The target is serine/threonine-protein kinase 19.

Target sequence: MKRKSDSAIAEETLVAKKASVVIPNFISVDDALHFLYGIFPSLSFKPAIRPTLVRSQIYTLVNNRTSVDAHLNKLQNTGKIRLLKLEDETDDSLGIMLSEDYTASFKDIERFTSIVLMEQRALCVNKSTLLKTFSDTQITTLVQSGALTTRTSGLWWVSSPCLGRFLKAYKTGQRALLAMLRRQRFKELLLSDIAKRELGKGAILGYMYHVLAHLGSGTLVSVPTASGPLIRLRMG

Starting nanobody, numbered sequentially along the chain: QLQLVESGGGLVQAGGSLRLSCTASGSIGAMGWFRQGPGKEREFVAVINWDNGRTYYVDSVKGRFTISRDNAKNTLYLQMNSLKSEDTAVYYCAAFIAGSSQFLYWGKGTRVTVSS

Here is the predicted structure of the unmutated complex.
Amino acid sequence: MKRKSDSAIAEETLVAKKASVVIPNFISVDDALHFLYGIFPSLSFKPAIRPTLVRSQIYTLVNNRTSVDAHLNKLQNTGKIRLLKLEDETDDSLGIMLSEDYTASFKDIERFTSIVLMEQRALCVNKSTLLKTFSDTQITTLVQSGALTTRTSGLWWVSSPCLGRFLKAYKTGQRALLAMLRRQRFKELLLSDIAKRELGKGAILGYMYHVLAHLGSGTLVSVPTASGPLIRLRMG
Amino acid sequence: QLQLVESGGGLVQAGGSLRLSCTASGSIGAMGWFRQGPGKEREFVAVINWDNGRTYYVDSVKGRFTISRDNAKNTLYLQMNSLKSEDTAVYYCAAFIAGSSQFLYWGKGTRVTVSS
Repeated sequence: MKRKSDSAIAEETLVAKKASVVIPNFISVDDALHFLYGIFPSLSFKPAIRPTLVRSQIYTLVNNRTSVDAHLNKLQNTGKIRLLKLEDETDDSLGIMLSEDYTASFKDIERFTSIVLMEQRALCVNKSTLLKTFSDTQITTLVQSGALTTRTSGLWWVSSPCLGRFLKAYKTGQRALLAMLRRQRFKELLLSDIAKRELGKGAILGYMYHVLAHLGSGTLVSVPTASGPLIRLRMG
Repeated sequence: QLQLVESGGGLVQAGGSLRLSCTASGSIGAMGWFRQGPGKEREFVAVINWDNGRTYYVDSVKGRFTISRDNAKNTLYLQMNSLKSEDTAVYYCAAFIAGSSQFLYWGKGTRVTVSS
């Protein structure tokens, strides 16, 4: 007598089925993070980069900003993620890397350095804190490598070597998507129509990356329709 | 246009196993599975990044479900073991296209029913 059923017969059609374009919804912040990490287009960069997410993408996928912020704070405080200030002056422009990818983004010798930087946890670090571990010459080397970027005299943003290449692609795609919508009479397009259009050379991250980021920041809004999500610039 | 062909759904007793598959046409950046149970919204199950093979799962299926791929056949699998009645749902294959235009595409789904 069988112990498990084999009654599940795979009689599903093998005929190709037309796919649709949908924005998924998540209850769990961890699941949203892992989903975004899983779809990150690392190999579209030459050379490839480790995944970098934008916090506002999570706001789009999880319907509770306070819960998202609390959970991200917990992940930061337990060393599971590294938060990165993007070159945007707004708080909504935070990057997120899993700690293992943050440390792995550094070259061999610099990887020890990245472990020390992970322990800072904050977005910024001052000179007196860095001097507890690094010499002035080593701090200069960290800035040259992209591990730190200058905020003001004696104060640096904690960064990563690949962040500059990520930011270039992010800003290019952001500009392209927003310009595409601005050219429309009502400043709107169906998500499926956005998907059919080209964002242009250098918009390496793809349209979905930017739609998720800008819905979460409130720059874009989504209106459900019978034809799928309608994406609109929020009118100022 | 991306095409997805799902198979492997059916009726199974609790504690049993099923293996879902999904074959995609085109250049894939990532693939995964979502499911929609009775009266529920579609929820994430698992995803695999096509270029580096990294896998991610929802907590409720960790240790029971295994997502995998066969690059040569452009095919995604979900091995579902120790099935529970809570796993009853329509399972959707999802795919993301490689390159500068990322789409989230869905198949039409395959039904999995877990009976007690």

Structures and binding changes alike are computed predictions, not laboratory measurements.

## Mutant 1: F96I, F103L

Swapping in F96I and F103L is predicted to hurt binding. In the starting nanobody, F96 rests against target helix residues F35 and I39, and F103 against the target's A195 and Y207. The mutant has no reliable pose. Smaller aliphatic side chains may fill these patches poorly, though either swap could be responsible.

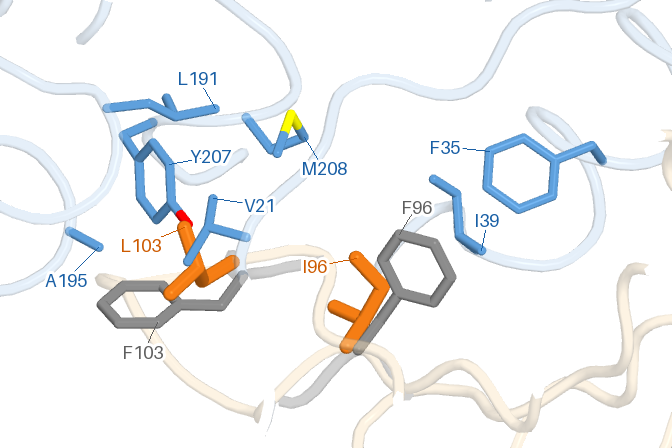
F103L and F96I near target F35, I39 and Y207, with old side chains gray, new ones orange and target residues blue. Here and below, any dashes link polar atoms that lie close in one sampled model; the text follows the consensus of the predictions, so the two can differ.

## Mutant 2: S100V, S101W, Q102R

The takeaway for S100V, S101W and Q102R: predicted binding deteriorates sharply. Both serines only graze the target around G206 and Y207, while Q102 hydrogen-bonds to the backbone of target I39. Added bulk or loss of that bond could explain why no convincing complex emerges.

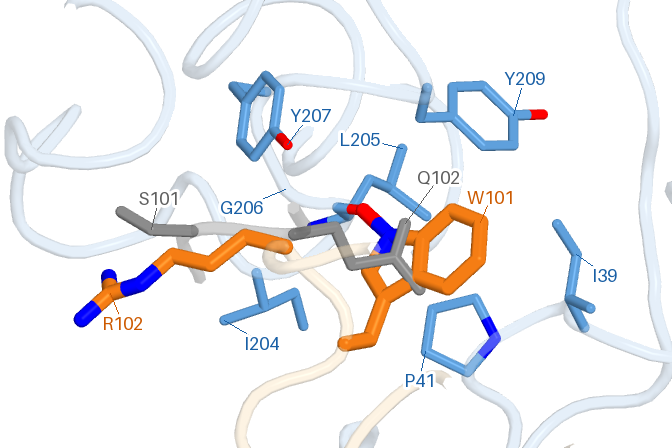
Q102R and S101W beside target I39, G206 and Y207.

## Mutant 3: V47S, Y56S, S101Y

For V47S, Y56S and S101Y, the computed verdict is a large loss. V47 sits against target G38, and Y56 covers the target's H34, Y37 and G38. The new placement is uncertain, but serines would probably leave this helix face less well covered.

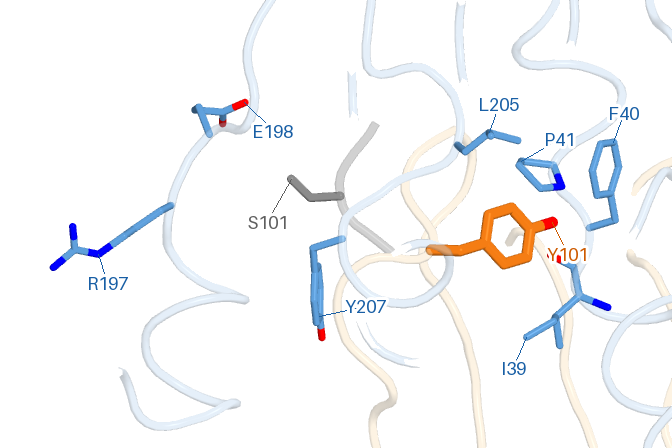
S101Y, overlaid on the earlier pose, near target R197, E198 and Y207.

## Mutant 4: A30V, F96Y

By the model's reckoning, A30V with F96Y binds far more weakly than the working design. A30 and F96 both touch target I39, so enlarging them may crowd a snug hydrophobic site. Without a dependable pose, that remains an inference.

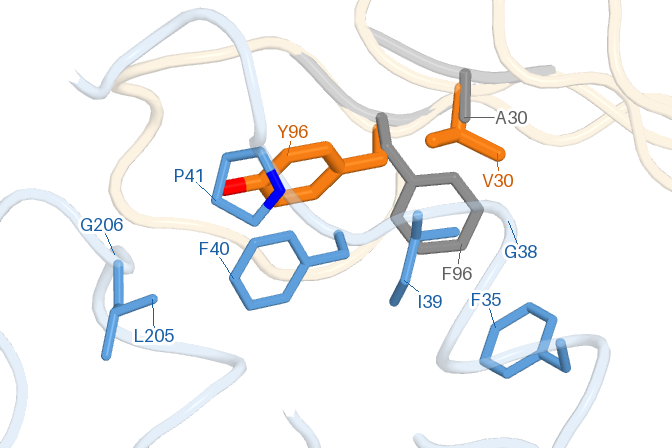
F96Y and A30V, overlaid on the earlier pose, around target F35 and I39.

## Mutant 5: N49T, F96L, F103W

Together, N49T, F96L and F103W are predicted to hurt binding badly. N49 hydrogen-bonds to the target backbone at G38 and F40, which threonine may be too short to reach. Both phenylalanine contacts are altered too, and the mutant cannot be placed reliably, so the blame stays unassigned.

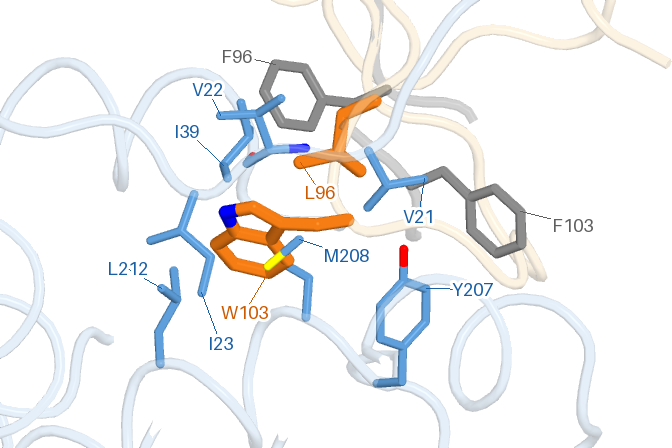
F103W and F96L, overlaid on the earlier pose, near target I39, Y207 and M208.

## Mutant 6: R54M, Y56L, F96H

The upshot of R54M, Y56L and F96H: modelled binding falls steeply. Methionine cannot keep R54's salt bridge to target D101, leucine removes the Y56 ring from the target helix, and histidine brings polarity to the target's F35 and I39. Any could matter; no trustworthy pose distinguishes them.

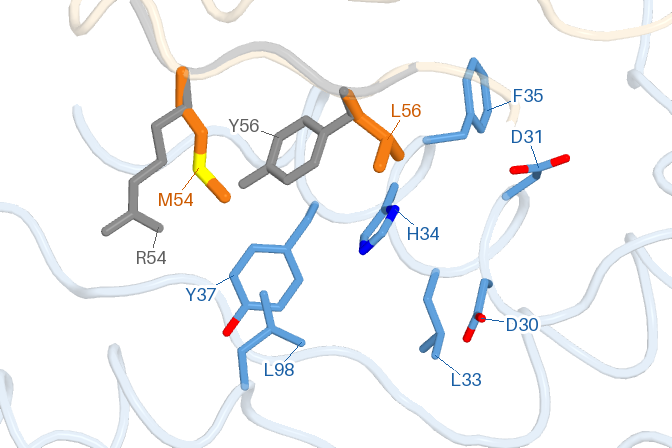
Y56L and R54M, overlaid on the earlier pose, beside target D31, H34 and Y37.

## Mutant 7: D51L, S100E

Next come D51L and S100E. Predicted verdict: a large loss. D51 leans on target L43, which leucine should in principle suit. S100 lies near target E198, so glutamate might be repelled, but the pose is too uncertain to tell.

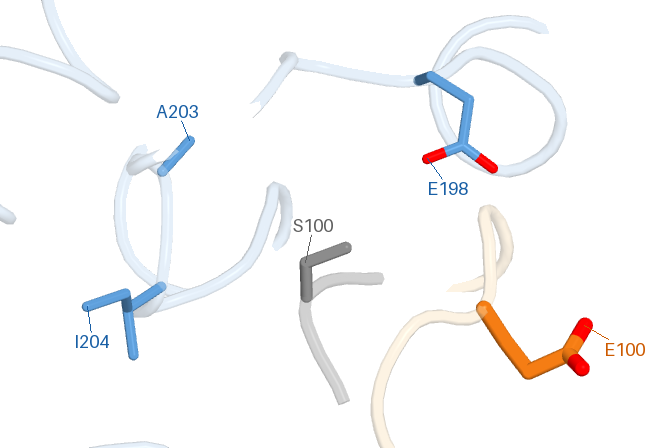
S100E, overlaid on the earlier pose, near target E198, A203 and I204.

## Mutant 8: N49Q

The N49Q mutant is modelled as a far weaker binder than the working design, which is still the starting sequence. Glutamine keeps the amide and adds just one methylene, yet no clear pose survives. The backbone hydrogen bonds to target G38 and F40 probably depend on asparagine's exact reach.

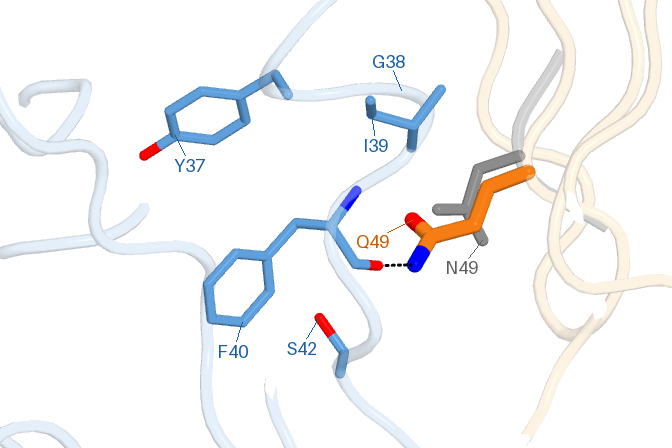
N49Q beside target G38, I39 and F40.

## Mutant 9: S101Q, F103W, Y105F

Combining S101Q, F103W and Y105F is predicted to help binding. W103 trades the target's A195 and Y207 for its F35, I39 and M208. Where Y105 brushed target A19, F105 meets target V22 and forms a backbone-to-backbone hydrogen bond with target S20. Q101, like the serine, only skims the surface. These contacts alone cannot assign credit, and all three swaps enter the working design.

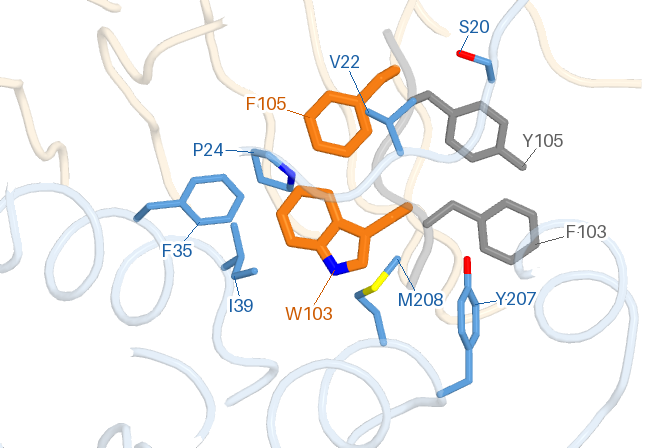
F103W and Y105F among target S20, V22, F35, I39 and M208.

## Mutant 10: W103F, F105Y

The takeaway for the reversions W103F and F105Y: predicted binding improves. F103 now lies against the target's V21, Y207 and M208, and Y105 gives up the backbone bond to settle on target A19. The contacts do not clearly explain the gain. This becomes the working design, and since it differs from the start only by S101Q, that swap accounts for the net improvement. Here Q101 touches and hydrogen-bonds to target E198, plausibly thanks to its longer reach.

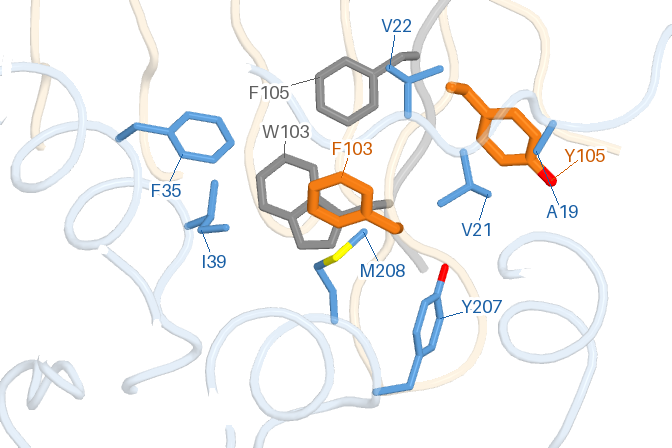
W103F and F105Y among target A19, V21, Y207 and M208.

## Mutant 11: A30S, F96A, Q101S

For A30S, F96A and Q101S, the computed verdict is a heavy loss. The swaps put a hydroxyl beside target I39, strip the ring from the target's F35 and I39, and shorten the side chain that reached target E198. No credible pose results, perhaps because several supports go at once.

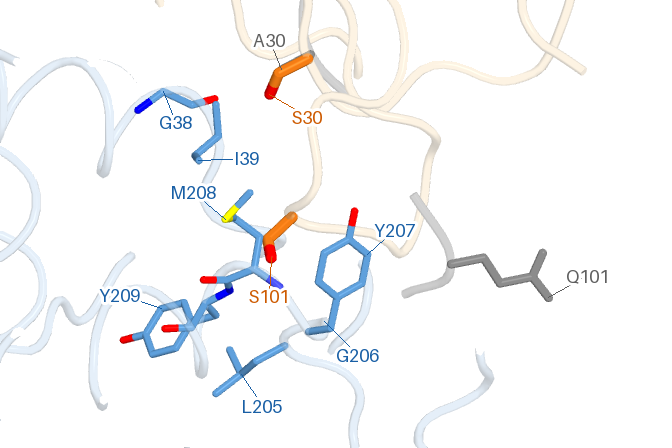
Q101S and A30S, overlaid on the earlier pose, near target I39, G206 and Y207.

## Mutant 12: L104S, Y105W

By the model's reckoning, L104S with Y105W is much weaker than the working design. L104 only brushes the target's S20 and V22, while Y105 rests on its A19. Such modest contacts hardly explain so large a drop, and the mutant's placement is unresolved.

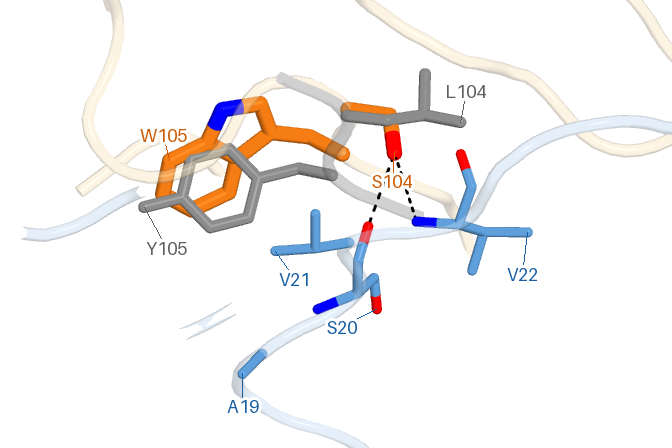
L104S and Y105W along target A19, S20, V21 and V22.

## Mutant 13: R54Y

R54Y is predicted to help binding greatly. Arginine made a salt bridge with target D101 but also sat near the like charge of target R50. Tyrosine instead hydrogen-bonds to the target's H34 and lies against its Y37 and G38. The pose shifts: binder V47 regains target G38, and binder Y56 leaves the target's Y37 and G38 to contact and hydrogen-bond with its D31. Relieved repulsion and better helix coverage probably outweigh the lost salt bridge. The swap is kept.

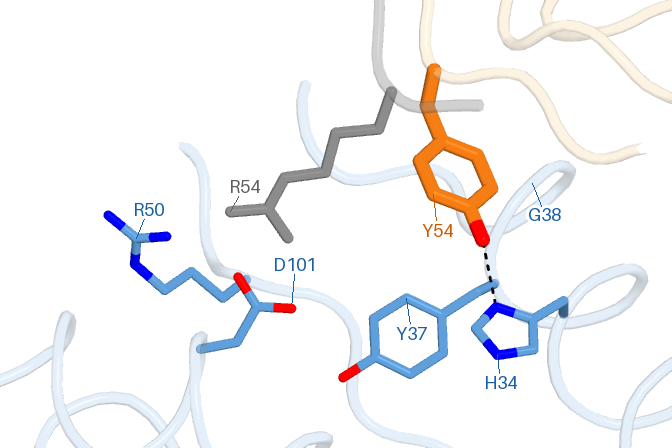
R54Y with target H34, Y37, G38, R50 and D101.

## Mutant 14: D51S, Q101E, L104H

The upshot of D51S, Q101E and L104H: expected binding deteriorates severely. S51 keeps the contact with target L43, and H104 presses against target M208, which leucine only grazed. E101, however, loses glutamine's hold on target E198 and finds no steady partner. Repulsion between the two acids is a likely cause, though it is not isolated here.

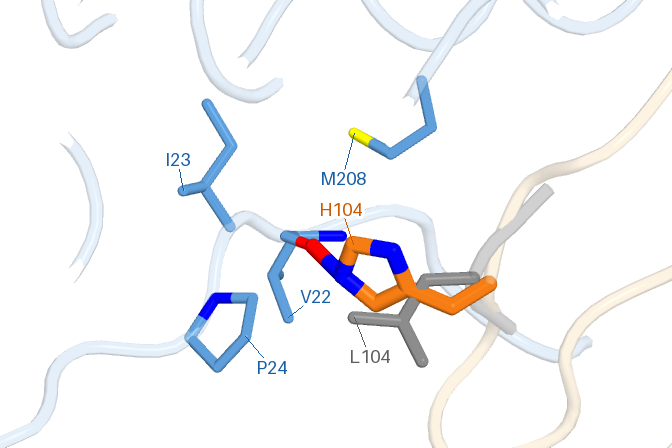
L104H near target V22, P24 and M208.

## What the target wants

The best design is mutant 13, which carries R54Y and S101Q and is predicted to bind far better than the start.

Final sequence: QLQLVESGGGLVQAGGSLRLSCTASGSIGAMGWFRQGPGKEREFVAVINWDNGYTYYVDSVKGRFTISRDNAKNTLYLQMNSLKSEDTAVYYCAAFIAGSQQFLYWGKGTRVTVSS

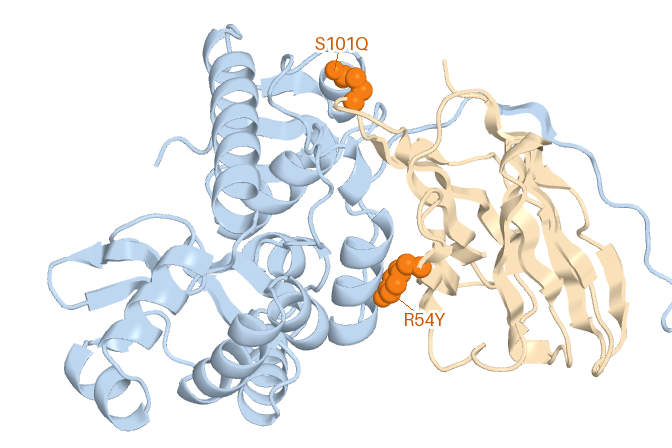
The final complex, target pale blue and binder pale orange, with R54Y and S101Q as orange spheres.

The predictions favor a binder that covers the target helix from D31 to I39 with aromatic and small nonpolar side chains. Binder F34, F44 and F96 gather around target F35, A30 and F96 meet target I39, and V47 and V58 touch the target's G38 and D31. Tyrosines at binder positions 54 and 56 combine packing with hydrogen bonds, and position 49 favors asparagine for bonding to the target backbone. On the neighboring patch, the preference is for neutral glutamine at 101 against target E198 and phenylalanine at 103 against the target's A195 and Y207.

Single swaps argue against lengthening binder N49 or keeping arginine at 54. More tentatively, since the evidence comes from combined swaps, the predictions disfavor replacing binder F96 or Y56, putting tryptophan at 103, and placing acids at 100 or 101 near target E198.